# Fitting a minibinder to a DUF4402 domain

How can a small helical protein cover a surface that mixes oily side chains with positive charges? Burying nonpolar groups is generally favorable, but burying a charge without a partner is costly. That is the problem posed by a site of strands and loops on our target, the DUF4402 domain-containing protein from Roseospirillum parvum. Nothing here is measured; every structure and outcome is predicted.

Target sequence: MWLALGVFLGAPALAGEPGSASASGRASATVLPAPLQTQERHPLFLGQVITGPAGGWVEARPNAGVDFGGAAWPLAGRSVFRPARYRIVGQPGAGYRVDAGPIQTKQWAAPSGREPVVETLFFWSENAAREGAQGILDRQGEDTLLVGARLDLKGPGLLGVWVGSIELTVGYD

Starting binder, 65 residues: MTVKEQIRRAVGGDIRKDPDAYAAMLDKGAEDIAPLLDDEELEELRELHELTMEVVEDIKEEQAQ

The predicted pose of the binder on its target:
Amino acid sequence: MWLALGVFLGAPALAGEPGSASASGRASATVLPAPLQTQERHPLFLGQVITGPAGGWVEARPNAGVDFGGAAWPLAGRSVFRPARYRIVGQPGAGYRVDAGPIQTKQWAAPSGREPVVETLFFWSENAAREGAQGILDRQGEDTLLVGARLDLKGPGLLGVWVGSIELTVGYD
Amino acid sequence: MTVKEQIRRAVGGDIRKDPDAYAAMLDKGAEDIAPLLDDEELEELRELHELTMEVVEDIKEEQAQ
């Protein structure tokens, strides 16, 4: 009631009262989840892959092994894979989604014109224990998110060491 | 097939084009990557770097004959 009449102007529009703007702010603060935060703990690391002239691919899933196809194979029967690792912090018990932004890459040996191409990213939330771009925060409001990739490899070549640092955006479900 | 033979087969062509340029690329790549690696990954990089540089030197010697 602006009878207070002295309504002021510019703030009419609240369906509630001025105290309700405060209560609305209080209610908003009460219902708003804690801010979601991400911290990269380790970049994605892949290495020791040989590629023949026909080219190939390497596929490293965060909760599984490394697979190869086409003319790609592990150097001396060994491959190296360490998933990217992110600490996710936010509202206890809440679900969240992941969206991948740009990937900053570095390579030990990358002849021009034959750089690996990131074909696909794979996500694994430790709390949700499933592959997919979704996770869940535990009772402490924390989760670990692992990220793997499929790379298309142009040949011939040696993927000695490849490092991918992925910008992630997370949002509550 | 040995590790060096596998390396040579994969990148020998690139090395032959300009062995000194290839070696410089490996050194720069190692410098760029090393800060991102843990100790185990660094040791693997060092091992791979050394073997590949041996291939570079072998090819340089062959070209000098």

Each variant is built on, and compared with, the best design so far, which we call the baseline.

## 1. I33Y and L48M

What happens to binding if we go with I33Y and L48M? It is predicted to get far weaker, so we keep the starting design. There, binder Ile33 lies against target Lys106, Gln107, Trp108, Val161 and Val163, while binder Leu48 meets target Trp108 and Gly160. The variant cannot be placed reliably on the target. Tyrosine may be too bulky, but either edit could be responsible.

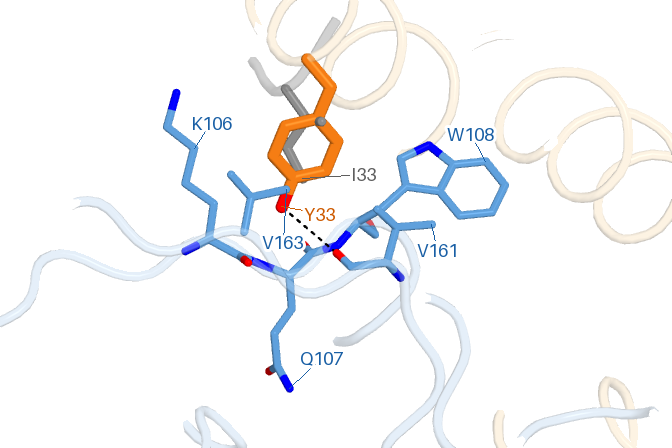
I33Y, with the old side chain gray and the new one orange, beside target Lys106, Gln107, Trp108, Val161 and Val163 in blue. Each close-up shows one of several predicted models, with close polar atoms joined by dashes; some don't hold up in repeat predictions, and the text doesn't count them.

## 2. M25F and L48Y

Do M25F and L48Y make this a weaker binder? Yes, much weaker in the prediction, and both are dropped. Binder Phe25 keeps methionine's contact with target Ala109. Binder Tyr48 still touches target Trp108 but leaves Gly160 for Gln48 and Leu75. Binder Val11 and Leu36 also lose contacts, suggesting that an added ring unsettles the wider fit.

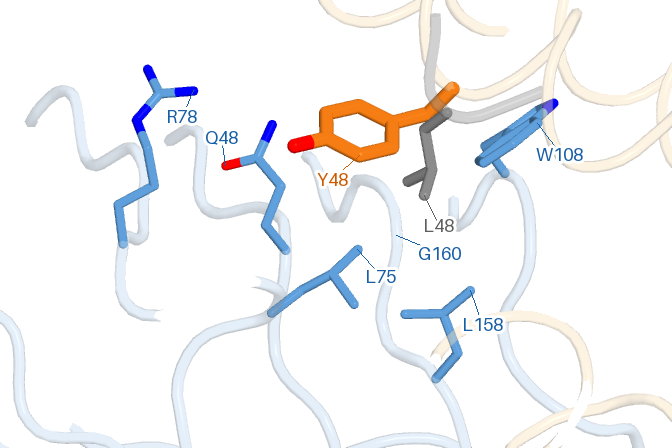
L48Y among target Gln48, Leu75, Trp108 and Gly160.

## 3. L37F

How does L37F change affinity? It lowers the predicted affinity, so leucine stays. In this binder loop, either side chain reaches target Phe45 and Val161. Nearby, binder Ile33 loses target Gln107 and binder Leu36 loses target Lys106. The larger ring may displace helix 2, at a cost that new contacts elsewhere do not repay.

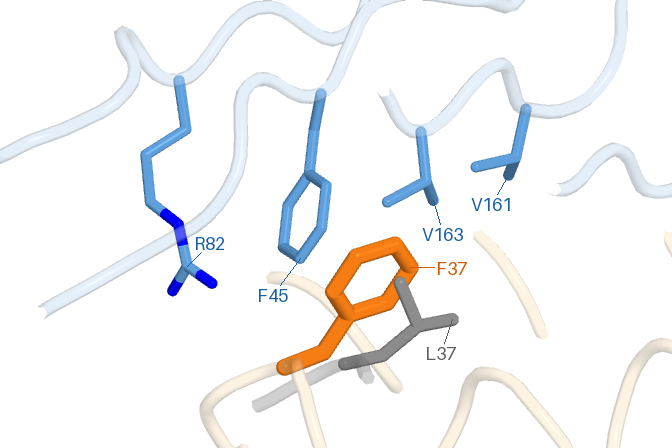
L37F beside target Phe45 and Val161.

## 4. V3F and E41S

Is the binder worse than the baseline after V3F and E41S? Yes, it is predicted to bind far worse, and we keep neither. Binder position 3 shifts from target Leu75 to Ala76. Binder Ser41 stays against target Phe45 but offers Arg82 a hydrogen bond in place of a salt bridge. Binder Glu40 takes over Asp38's bridge to that arginine. We cannot tell which rearrangement costs more.

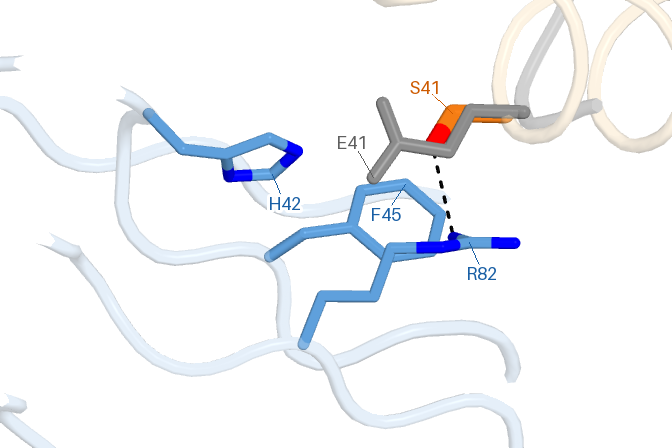
E41S near target His42, Phe45 and Arg82.

## 5. E41L and T52D

In which direction do E41L and T52D shift affinity? Downward, by prediction, so the baseline stands. Binder Leu41 rests on target Phe45 and Arg82, giving up glutamate's salt bridge. Further along helix 3, Asp52 touches target Trp108 as threonine does. Removing a charge pair could hurt, as could placing a charge against an aromatic ring; this variant alone cannot separate them.

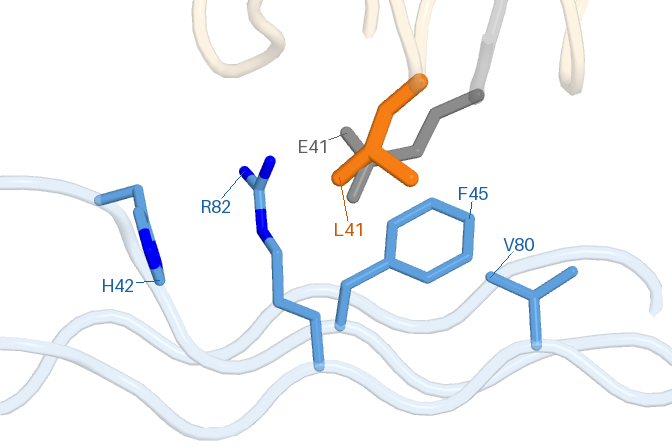
E41L beside target Phe45, Val80 and Arg82.

## 6. A10H and D38W

Do A10H and D38W improve binding, or are they a liability? They are a large predicted liability and are discarded. Binder His10 keeps target Ile50 but exchanges Gly157 for Trp73. Binder Trp38 gives up the salt bridge to target Arg82 and lies against target Arg41, His42 and Pro43. Binder Ile7 also loses target Leu158, so the new surface seems to come at the expense of the existing fit.

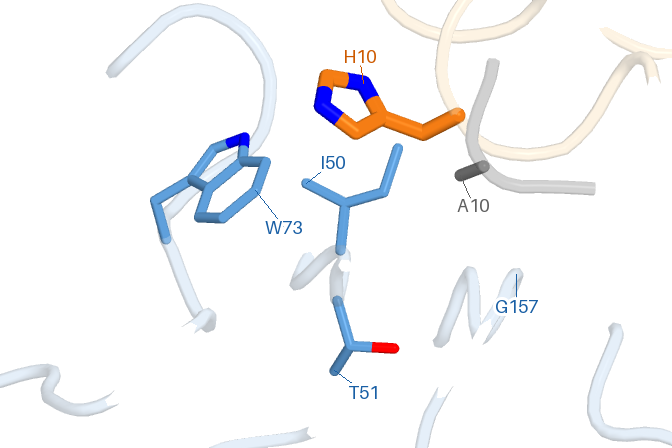
A10H near target Ile50, Trp73 and Gly157.

## 7. E47S

What happens to binding with E47S? Nothing much; predicted binding is roughly unchanged, and we retain glutamate. Binder Glu47 only grazes target Arg78, and serine finds no lasting partner, so there is probably little to lose.

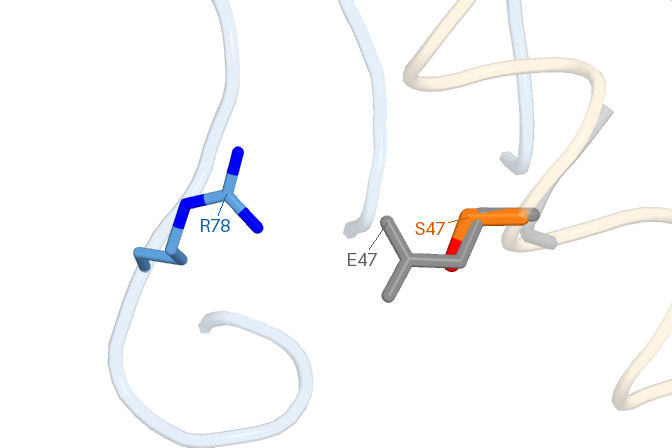
E47S near target Arg78.

## 8. E41L

Does E41L alone make this a weaker binder? No, it is predicted to make a stronger one, which becomes the baseline. Binder Leu41 adds target Val80 to its contacts with Phe45 and Arg82, while binder Glu40 picks up a salt bridge to that arginine. Leucine plausibly suits the oily patch while its neighbor satisfies the charge. The comparison also points to T52D as the harmful edit in variant 5.

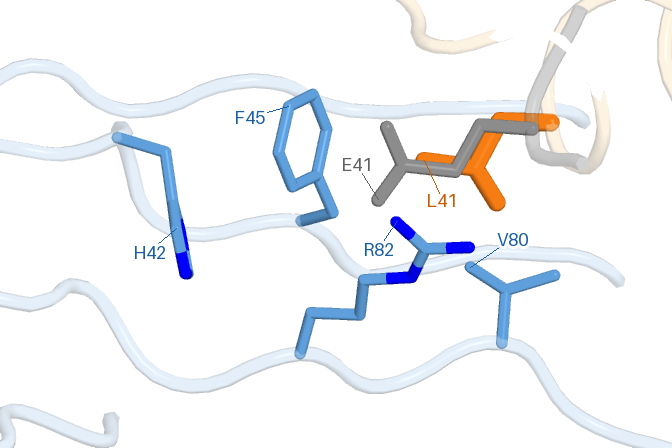
E41L among target His42, Phe45, Val80 and Arg82.

## 9. I7M and L41A

How do I7M and L41A change affinity? They lower the computed affinity sharply, and neither is kept. Binder Ala41 loses leucine's hold on target Phe45, Val80 and Arg82, presumably because it is too short. In helix 1, position 7 moves from target Leu158 to Leu75, which may add to the damage.

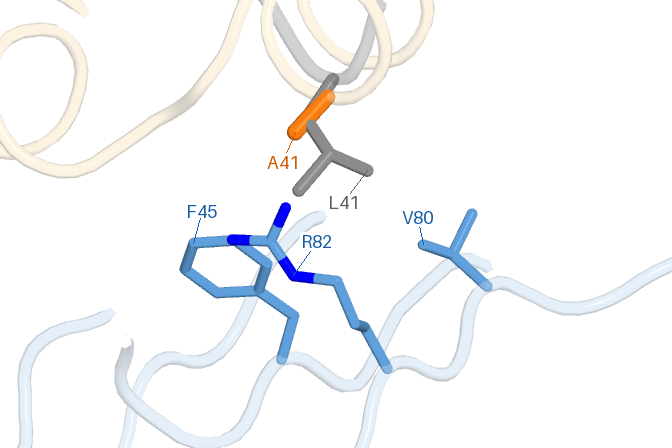
L41A beside target Phe45, Val80 and Arg82.

## 10. A10L and E44F

Is the binder worse after A10L and E44F? Yes, its modelled binding is far worse, so the baseline holds. Binder Leu10 still meets target Ile50. Binder Phe44 trades a hydrogen bond to target Gln48 for packing against Phe45, Gln48, Val80 and Val161. Yet helix 1 loses contacts with target Gly157, Pro111 and Arg114, suggesting that the extra bulk pries it away.

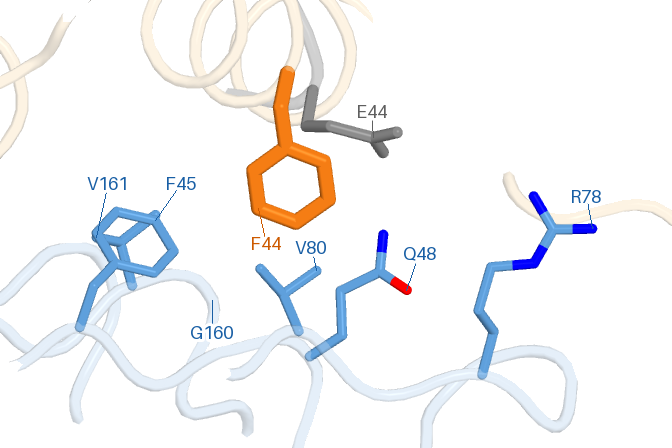
E44F among target Phe45, Gln48, Val80 and Val161.

## 11. V3L and I33V

Which way do V3L and I33V shift affinity? Neither way; it is expected to stay about the same, and the baseline is unchanged. Binder Leu3 keeps target Leu75. Binder Val33 loses target Val161, which binder Leu45 now touches. These modest aliphatic swaps appear tolerable, at least together.

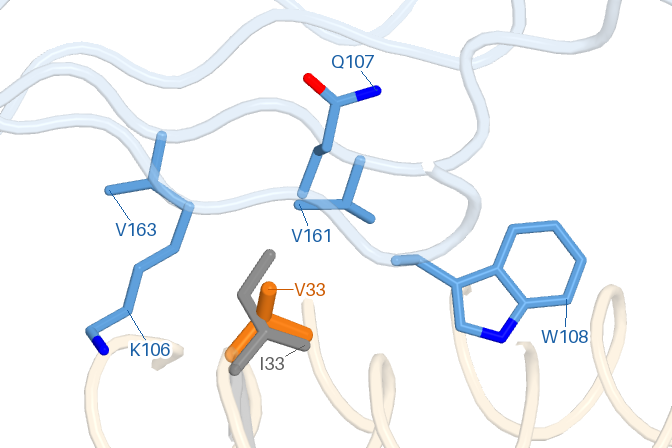
I33V near target Lys106, Gln107, Val161 and Val163.

## 12. L45R

Does L45R improve binding, or is it a liability? It is a predicted liability, so leucine remains. Binder Arg45 keeps target Trp108 and adds Val161, but its helix neighbors suffer: Glu44 loses its hydrogen bond to target Gln48, and Thr52 loses target Trp108. A long, charged side chain probably fits poorly on this nonpolar surface.

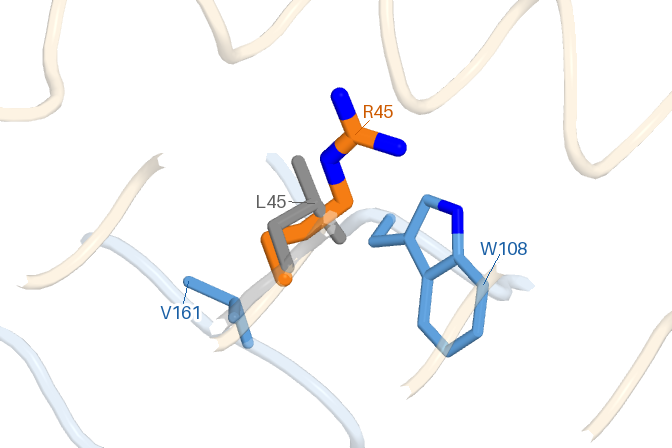
L45R beside target Trp108 and Val161.

## 13. K28E and L36D

What happens if we go with K28E and L36D? Predicted binding improves, and both edits enter the baseline. Binder Asp36 preserves leucine's contacts with target Lys106 and Val163 and adds a salt bridge to the lysine, which binder Asp32 now engages too. That pairing is a likely explanation. Binder position 28 has no lasting contact before or after, though its charge reversal could help near a positive site.

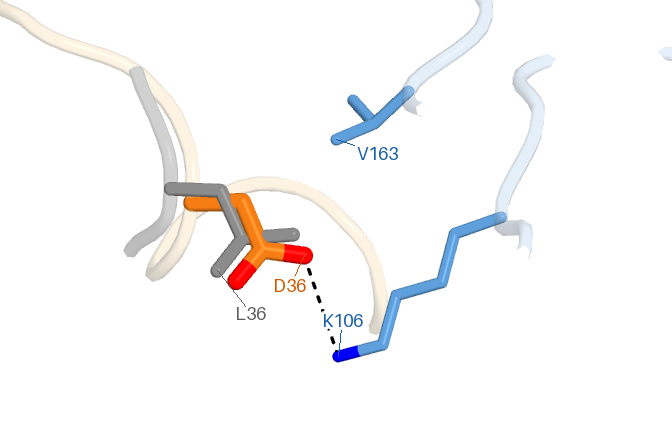
L36D beside target Lys106 and Val163.

## 14. Q6I and L48V

Do Q6I and L48V weaken the binder? Yes, greatly, according to the prediction, and we drop both. In the baseline, binder Gln6 touches target Leu75 and hydrogen-bonds to the backbone of Ala76, while binder Leu48 spans target Leu75, Trp108, Leu158 and Gly160. Isoleucine's side chain cannot make that bond, and valine has less reach. With no dependable bound structure for the variant, both explanations remain conjecture.

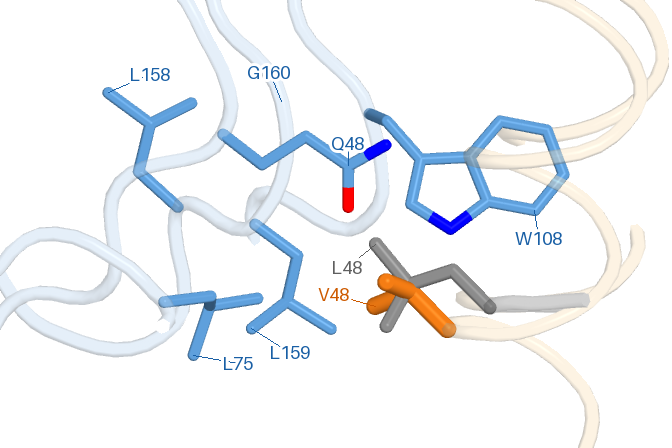
L48V among target Leu75, Trp108, Leu158 and Gly160.

## 15. D14A and L26S

How do D14A and L26S change affinity? Predicted affinity falls steeply, so neither goes forward. Binder Ala14 loses aspartate's salt bridge to target Arg114. Binder Ser26 only brushes target Trp108, where Leu26 has both packing and a backbone hydrogen bond. Either loss could account for the drop.

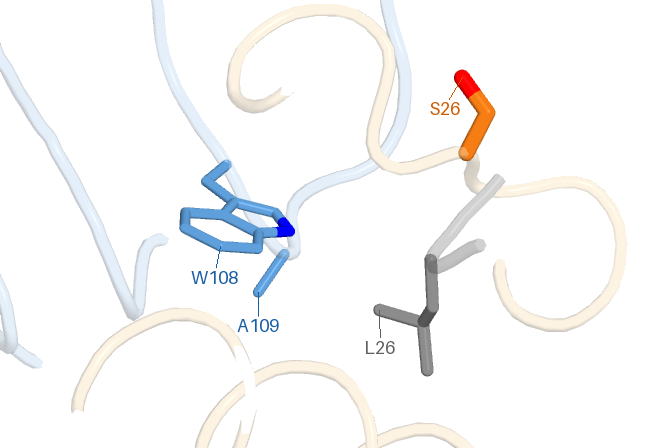
L26S near target Trp108 and Ala109.

## 16. A10K and L45F

Is the binder worse than the baseline after A10K and L45F? Yes, it is computed to bind far worse, and both are set aside. Binder Lys10 keeps target Ile50, and binder Phe45 keeps target Trp108 while adding Val161. Binder Gln6 loses its hydrogen bond to target Ala76, but the contacts hardly explain so large a fall.

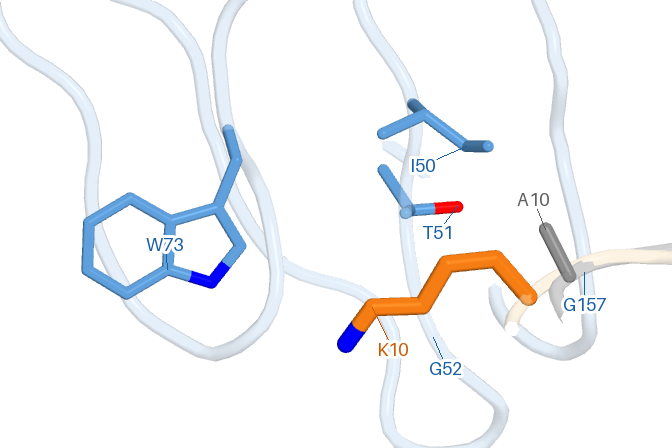
A10K near target Ile50, Trp73 and Gly157.

## 17. Q6E and G29L

In which direction do Q6E and G29L shift affinity? Upward, by prediction, and both join the baseline. Binder Glu6 preserves glutamine's contacts with target Leu75 and the Ala76 backbone. Binder Gly29 scarcely reaches target Trp108, whereas Leu29 rests against both Trp108 and Ala109. Filling that space is a plausible benefit, and leucine also favors a helix more than glycine does, although neither edit is tested alone.

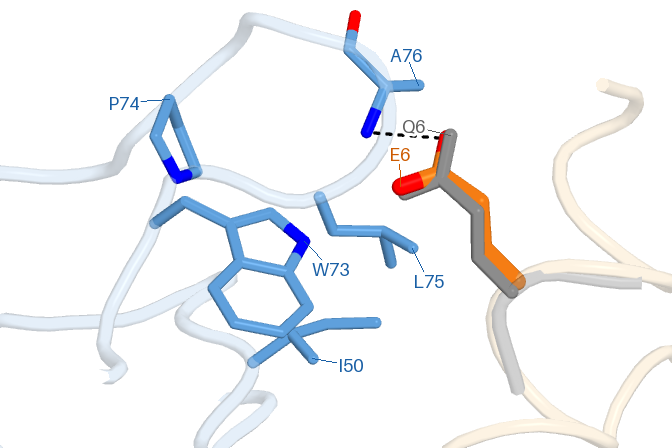
Q6E near target Trp73, Pro74, Leu75 and Ala76.

## 18. E6K and L26D

Do E6K and L26D improve binding, or are they a liability? They are a severe predicted liability and are not adopted. No trustworthy bound arrangement emerges, so we can only reason from the baseline. Binder Lys6 may disrupt the hydrogen bond to target Ala76, while binder Asp26 would put a charge where leucine covers target Trp108.

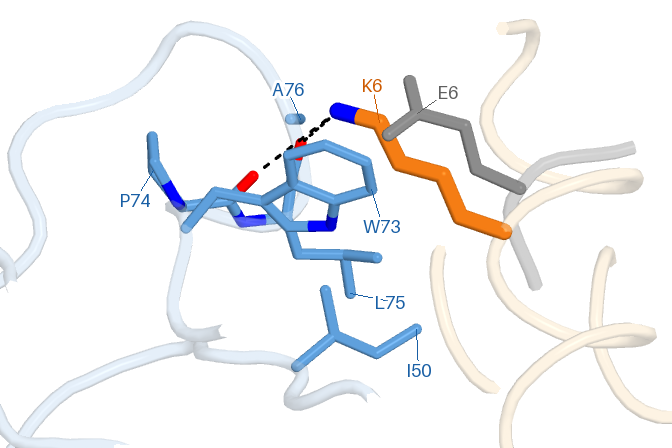
E6K beside target Leu75 and Ala76.

## What does this target want from a binder?

The best design is variant 17, which carries Q6E, K28E, G29L, L36D and E41L. It is predicted to bind far better than the start, with a confidently modelled interface.

Final sequence: MTVKEEIRRAVGGDIRKDPDAYAAMLDELAEDIAPDLDDELLEELRELHELTMEVVEDIKEEQAQ

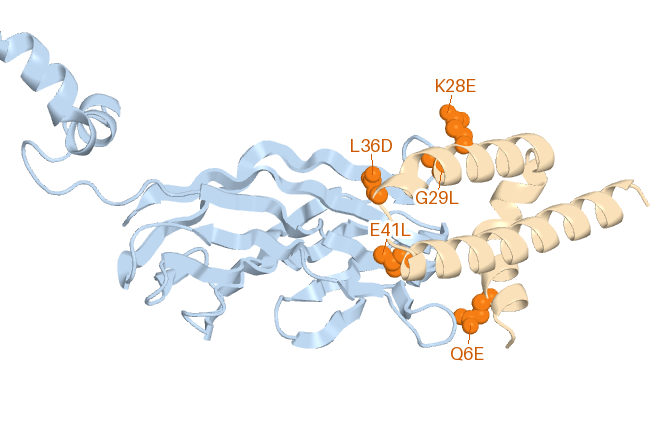
The final complex, with the target pale blue, the binder pale orange and side chains that differ from the start as orange spheres.

The predictions favor aliphatic side chains over the target's nonpolar patches. Binder Leu26, Leu29, Leu45 and Leu48 gather around target Trp108, joined by binder His49 and Thr52. Binder Ile33 reaches target Val161 and Val163, and valine appears acceptable in its place. Binder Leu37 and Leu41 cover target Phe45, with E41L the only gain traced to a single edit. Along helix 1, Val3, Ile7, Ala10 and Val11 cover the target patch formed by Ile50, Leu75 and Leu158.

Around these patches, the predictions favor acidic residues. Binder Asp14 pairs with target Arg114, binder Asp36 with target Lys106, binder Asp38 and Glu40 with target Arg82, and binder Glu44 with target Arg78. Binder position 6 holds a hydrogen bond to the target backbone with either glutamine or glutamate.

What should we avoid in the binder? The clearest predicted penalties come from phenylalanine at 37 and from charges against target Trp108, namely arginine at 45 and aspartate at 52. Paired edits also warn, less decisively, against enlarging Ala10, replacing Leu48, shrinking position 41 or making position 26 polar. Every variant that introduces an aromatic ring fares worse, so the predictions favor well-fitted aliphatic side chains, with acids placed where the target offers a positive partner.